User: The target is ribosomal RNA large subunit methyltransferase H, from bacteria, and the binder is a 94-residue miniprotein.
Target sequence: MRIEVFWIGKTRLPGVAALTEEYSLRLNRYCEFHGVEARSGRKKGDRASEEENIMVRSENSFRVAMDPAGKQWSSPEFAQFLQRLRDRGQRTISFCIGGADGFSKGFLDRADLLLSLSPLTLPHELARVVLLEQLYRAFTMLANHPYPR
Starting binder sequence: GDEELEEAVKELIEELKKRGYDVDPEKLLEALRKAGVPPEILRDLIKAIKEGDVIEILMAYVQITVSFLDAGDKEAQKKAEPFFQAVDDIILNQ
All structures here are modelled, and each effect on binding is a computer's judgement of the predicted interface, not a measurement. The first mutation is T65F. T65 sits in the binder's helix 4 and packs on the target's V130. Is the T65F variant predicted to bind the target more strongly?

Model: No, its predicted binding is comparable, so the starting design stays the incumbent. F65 reaches further, touching the target's S118, L120 and L122 as well as V130. Nearby, though, the binder's V62 lets go of V130, V66 of Q134 and L69 of Q72. The larger aromatic ring probably gains surface at its neighbors' expense.

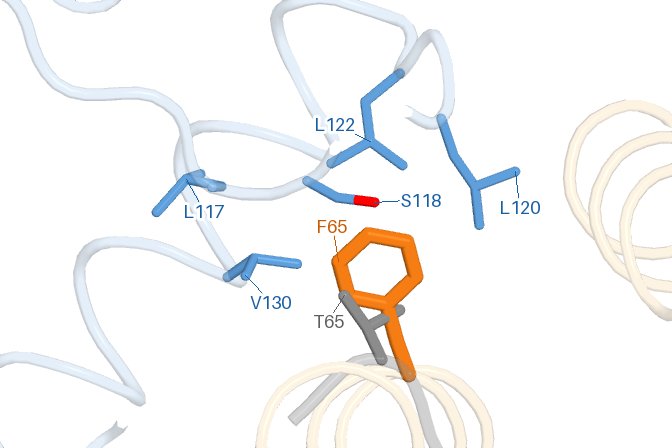
Close-up of T65F beside target residues L117, S118, L120, L122 and V130, with the old side chain gray, the new one orange and the target blue. The close-ups each come from a single predicted structure, whose polar contacts are dashed; the discussion ignores those that don't recur across predictions.

User: Next is V66G, one position along helix 4. V66 packs on the target's Q134, and glycine has no side chain to replace it. Does V66G make this binder stickier to the target?

Model: Yes, far stickier by prediction, and V66G joins the incumbent. G66 itself makes only slight contact with the target's S75, E133, Q134 and R137. Around it, the binder's V62 now meets Y23, while I41 and Q63 both reach R149. Other contacts disappear, including the hydrogen bond from D70's side chain to the backbone of S75. Perhaps the smaller residue relieves crowding, but the contacts alone don't account for so large a gain.

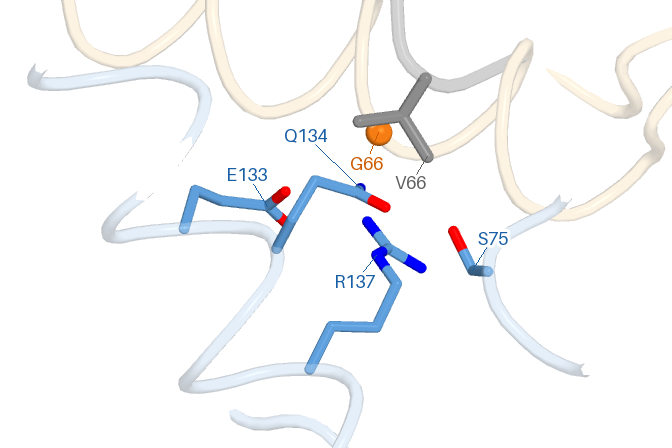
Close-up of V66G beside target residues S75, E133, Q134 and R137.

User: Now a double mutant, V54Q/D70N, both in helix 4. V54 only grazes the target's G15, and D70 makes a hydrogen bond to S75 through its own backbone. Does the pair improve binding, or is it a liability?

Model: It improves predicted binding, so both mutations are carried forward. N70 keeps the backbone hydrogen bond and also packs on the target's S75 and R137. Q54 has no steady contact, and the binder's V62 picks up L19. The extra packing at N70 may help, but the two mutations were never separated, so neither can claim the credit.

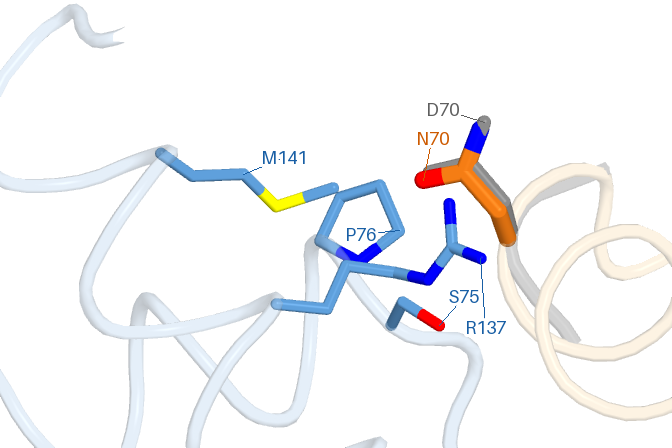
Close-up of D70N beside target residues S75, P76, R137 and M141.

User: The next double mutant is V62L/Q63N. V62 packs on the target's L19, Y23, V129 and E133, while its helix 4 neighbor Q63 lies against R149. If this variant were made, would it lose grip on the target?

Model: Yes, its grip is predicted to loosen, and the incumbent stands. L62 gains V130 but gives up L19, and N63 hardly reaches R149. Elsewhere the binder's I41 loses R149, I55 loses A18 and T65 loses V130, although Q54 gains a hydrogen bond to the backbone of G15. Asparagine's shorter side chain may explain the weaker hold on R149, but the overall drop can't be pinned on either mutation.

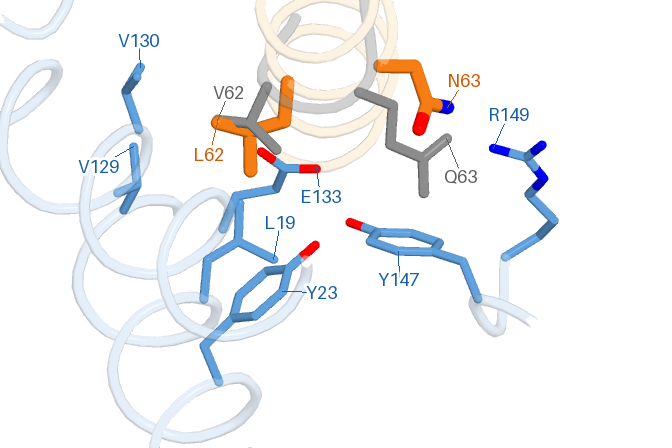
Close-up of V62L and Q63N beside target residues L19, Y23, V129, V130, E133, Y147 and R149.

User: Consider D44N/Q77A. D44, in helix 3, forms a salt bridge with the target's R149. Q77, in helix 5, packs on P119. Is this variant predicted to bind the target more strongly?

Model: No, it is predicted to be comparable, and neither mutation is kept. N44 has no charge, so the salt bridge goes and no steady contact replaces it. A77 still packs on the target's P119, and the binder's I91 gains L126. Those surviving and added contacts may offset the lost bridge.

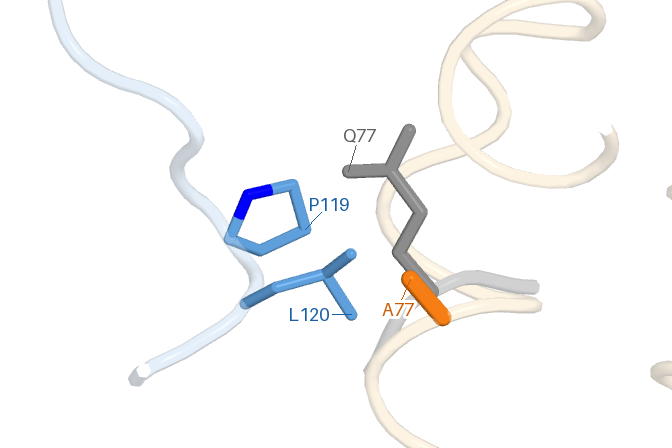
Close-up of Q77A beside target residues P119 and L120.

User: What about M59R? M59 is in helix 4 and packs on the target's L19. Does swapping it for a charged residue make the binder stickier?

Model: Yes, stickier by prediction, and R59 enters the incumbent. It still packs on the target's L19 and adds a salt bridge with E22. It also lies close to R26, which carries the same positive charge, and the binder's V62 loses L19. The likely reason for the gain is the new pairing of opposite charges, which seems to outweigh the repulsion.

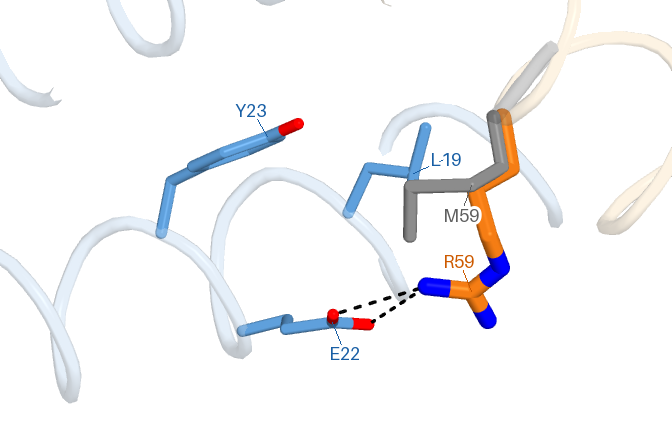
Close-up of M59R beside target residues L19, E22 and Y23.

User: S67N is next, also in helix 4. S67 just brushes the target's R137. Does the mutation improve binding, or is it a liability?

Model: Neither; it is predicted to be neutral, so S67 stays. N67 also just brushes R137. Asparagine is larger than serine but still uncharged, so it probably offers the arginine little that is new.

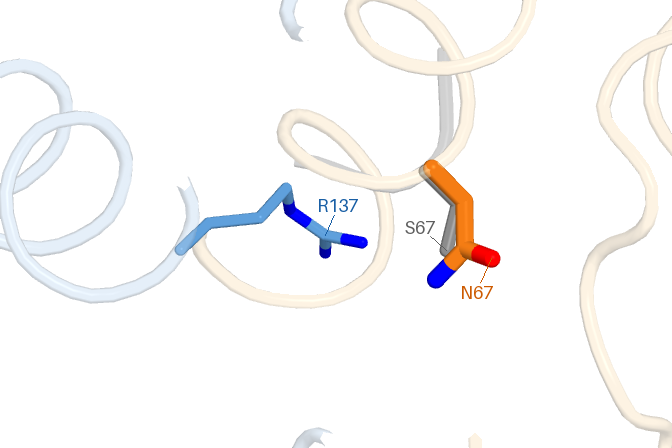
Close-up of S67N beside target residue R137.

User: The same position returns in S67D/Q77M. S67 still has only that slight touch on the target's R137, and Q77 packs on P119. If this variant were made, would it lose grip on the target?

Model: No, its grip is predicted to tighten, and both mutations join the incumbent. D67 forms salt bridges with the target's R137 and R149, while M77 covers L120 as well as P119. The binder's P38 also reaches R149, K78 reaches P119 and D88 reaches P123, though D44 loses its salt bridge with R149. Negative charge facing two arginines is a plausible source of the gain, with M77's added hydrophobic contact another; the pair was tested only together.

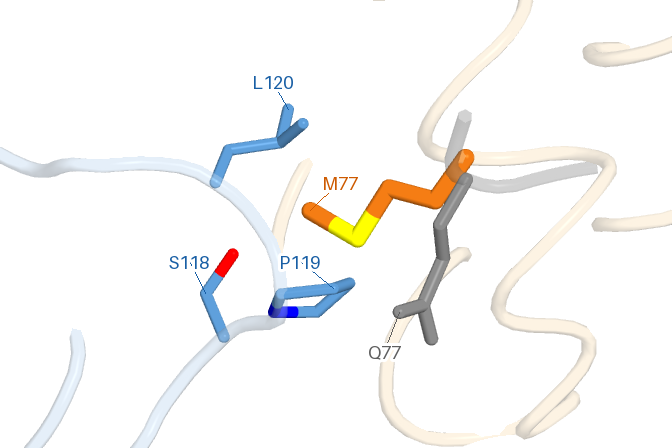
Close-up of Q77M beside target residues S118, P119 and L120.

User: Now L58Y/T65S in helix 4. L58 packs on the target's G15, V16 and L19, and T65 on V130. Is this variant predicted to bind more strongly?

Model: No, it is predicted to bind more weakly, and the incumbent is unchanged. Y58 keeps all three contacts and adds the target's L13, and the binder's Q54 gains a hydrogen bond to the backbone of G15. But S65 hardly meets V130, and I91 loses L126. Serine lacks threonine's methyl group, which may cost hydrophobic contact, though the fall can't be assigned to one mutation.

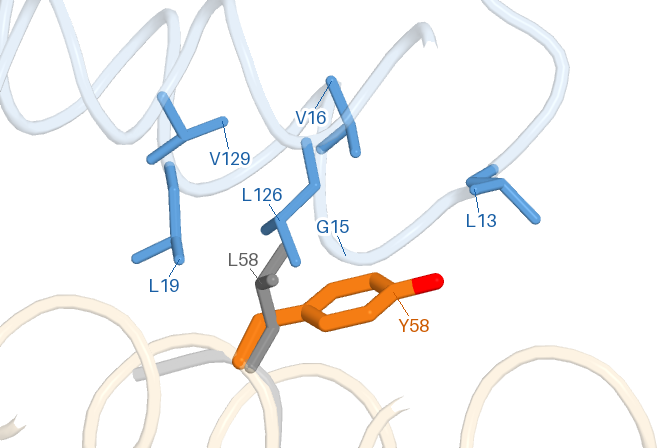
Close-up of L58Y beside target residues L13, G15, V16, L19, L126 and V129.

User: T65F can be tried again, now that the residues around it have changed. T65 still packs on the target's V130. Does phenylalanine make this incumbent stickier?

Model: No, about equally sticky by prediction, so T65 remains. F65 packs on the target's S118 and L122 as well as V130, but the binder's D88 loses P123. As in the original background, the bigger ring's extra contact seems to bring no net benefit.

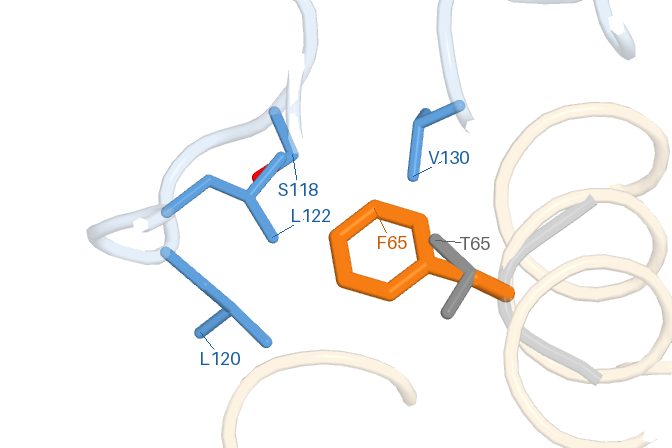
Close-up of T65F in the later background, beside target residues S118, L120, L122 and V130.

User: Q63L replaces a polar side chain with a greasy one. Q63 packs on the target's R149. Does it improve binding, or is it a liability?

Model: Neither; the prediction is neutral, and Q63 is retained. L63 keeps R149 and adds the target's Y147. Contact with R149 apparently doesn't depend on a polar group here, and the added touch isn't enough to change the result.

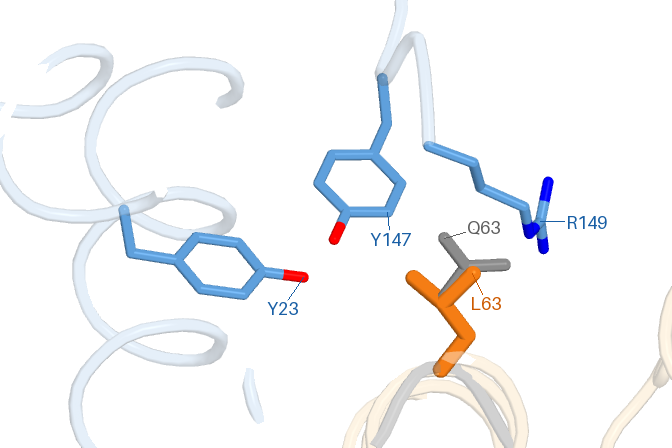
Close-up of Q63L beside target residues Y23, Y147 and R149.

User: K50R is in helix 3, where K50 has no steady contact with the target. If this variant were made, would it lose grip?

Model: No, its grip is predicted to stay the same, and K50 is kept. R50 has no steady target contact either. The positive charge is preserved, and away from the interface the swap would be expected to matter little.

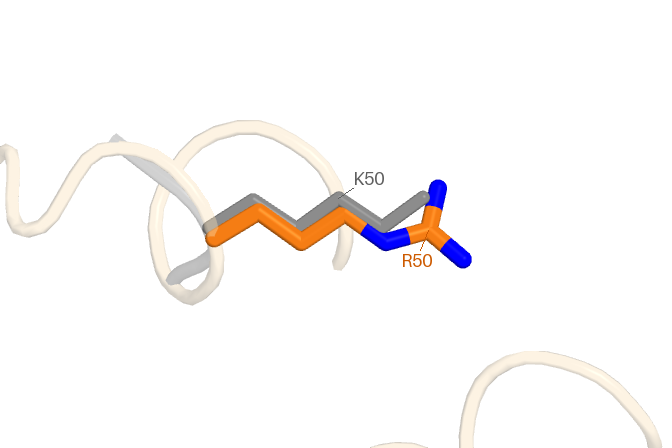
Close-up of K50R, with no target residue close enough to be drawn.

User: K78L is in helix 5, where K78 packs on the target's P119. Is the K78L variant predicted to bind more strongly?

Model: No, it is predicted to be comparable, and the incumbent keeps K78. L78 also packs on P119. Lysine's long carbon chain can probably cover the proline much as leucine does, so the charge seems to matter little at this spot.

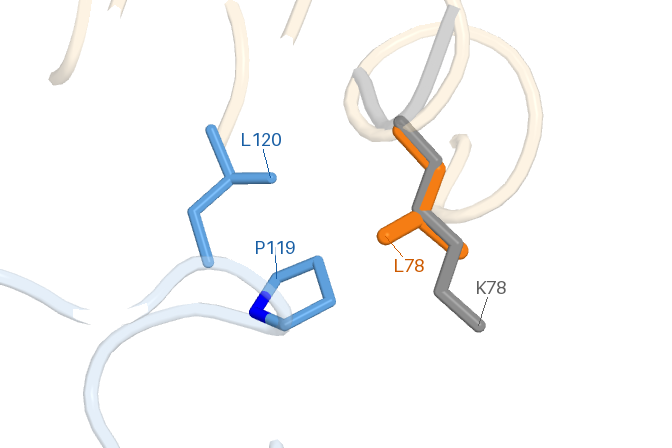
Close-up of K78L beside target residues P119 and L120.

User: Next is L69M in helix 4. L69 packs on the target's L117, S118 and Q134, and its backbone hydrogen-bonds with the backbone of S75. Does methionine make the binder stickier?

Model: No, about equally sticky by prediction, so L69 stays. M69 keeps the backbone bond and its packing on L117 and Q134, but trades the target's S118 for V130. The binder's V62 gains V130 too. Both side chains are hydrophobic and similar in size, which fits the small effect.

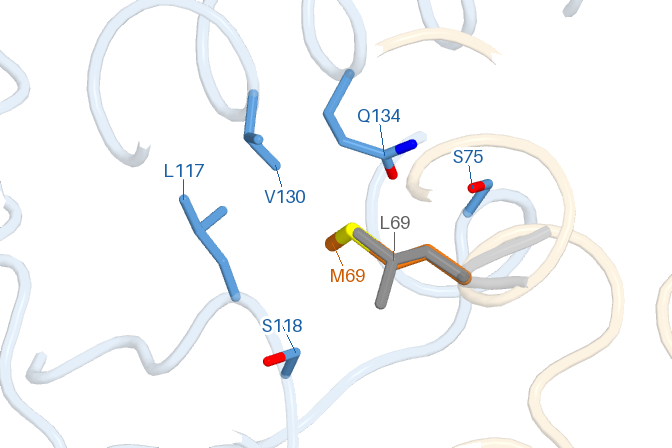
Close-up of L69M beside target residues S75, L117, S118, V130 and Q134.

User: L58M makes the same kind of swap where L58 packs on the target's G15, V16 and L19. Does it improve binding, or is it a liability?

Model: Neither; it is predicted to be neutral, and L58 is retained. M58 keeps those three contacts and adds the target's L126 and V129, while the binder's D88 loses P123. Methionine seems to suit this hydrophobic patch about as well as leucine, without a net gain.

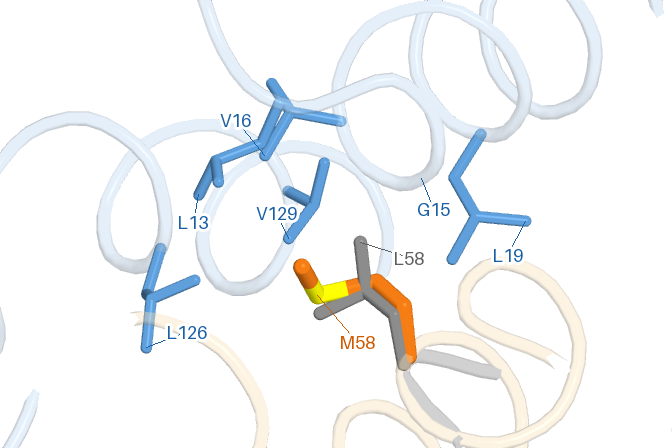
Close-up of L58M beside target residues L13, G15, V16, L19, L126 and V129.

User: I55F enlarges a helix 4 residue that packs on the target's A18. If it were made, would the binder lose grip?

Model: No, its grip is predicted to stay the same, and I55 remains. F55 spreads onto the target's G15 and L19 as well as A18. The binder's V62 also gains L19, but R59 loses it. The larger ring probably redistributes contacts more than it adds to them.

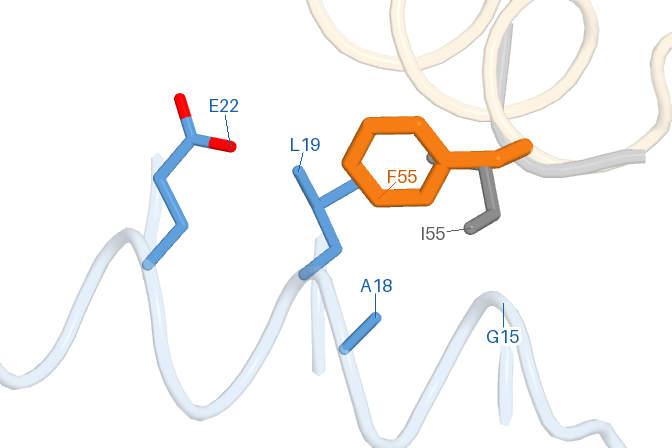
Close-up of I55F beside target residues G15, A18, L19 and E22.

User: Q63M puts another long side chain at position 63, where Q63 packs on the target's R149. Is this variant predicted to bind more strongly?

Model: No, its predicted binding is comparable, so Q63 stays. M63 packs on R149 as well. Like leucine, methionine seems able to stand in for glutamine here without improving on it.

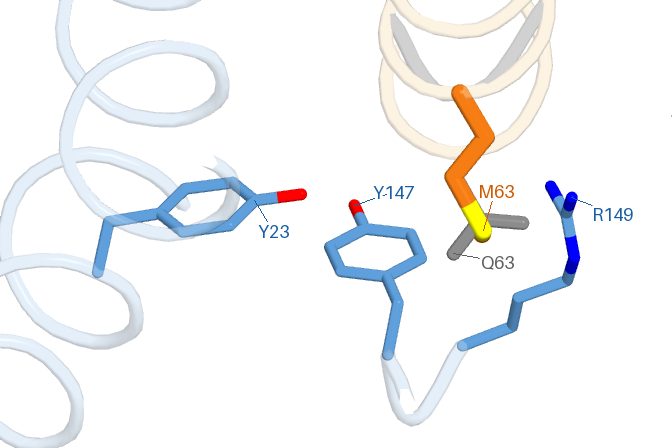
Close-up of Q63M beside target residues Y23, Y147 and R149.

User: Which design is the best overall, and what does this target want from a binder?

Model: The best is the incumbent carrying V54Q, M59R, V66G, S67D, D70N and Q77M, predicted to bind far more strongly than the start.
Final binder sequence: GDEELEEAVKELIEELKKRGYDVDPEKLLEALRKAGVPPEILRDLIKAIKEGDQIEILRAYVQITGDFLNAGDKEAMKKAEPFFQAVDDIILNQ

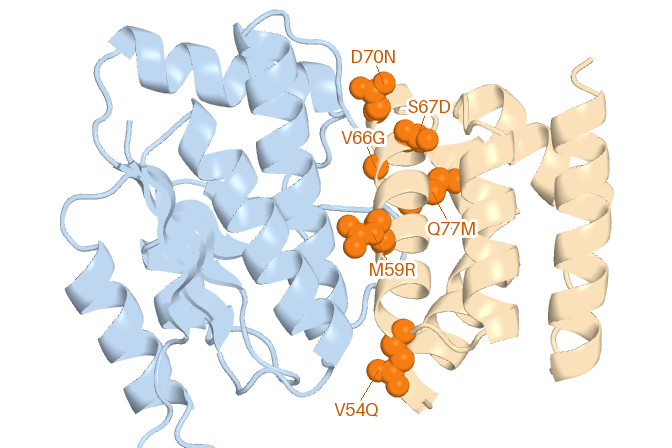
The whole final complex, with the target pale blue, the binder pale orange and the side chains that differ from the start as orange spheres.

The predictions favor a hydrophobic face on helix 4, bordered by well-placed charge. L58 covers the target's G15, V16 and L19, and L69 covers L117 and S118; methionine does about as well at either position. V62 meets Y23 and V129, and T65 meets V130. Phenylalanine at 65 adds contacts but no predicted benefit.

Around that face, the predictions favor arginine at 59, facing E22, and aspartate at 67, facing R137 and R149, although the aspartate was tested only alongside Q77M. Uncharged asparagine at 67 brings no gain. Position 63 accepts glutamine, leucine or methionine, all of which reach R149. Glycine at 66 has the clearest support, since it was tested alone and its predicted gain is large. N70 belongs to a favorable pair, but its own share is unknown.

On helix 5, M77, K78, E81 and F84 cover P119 and L120. Position 78 tolerates lysine or leucine, so contact there seems to matter more than charge.

As for what to avoid, the predictions warn against V62L with Q63N, and against L58Y with T65S. Shortened side chains at 63 and 65 are reasonable suspects, but neither was tested alone. More contact is no guarantee either: several larger side chains touch more of the target with no predicted gain.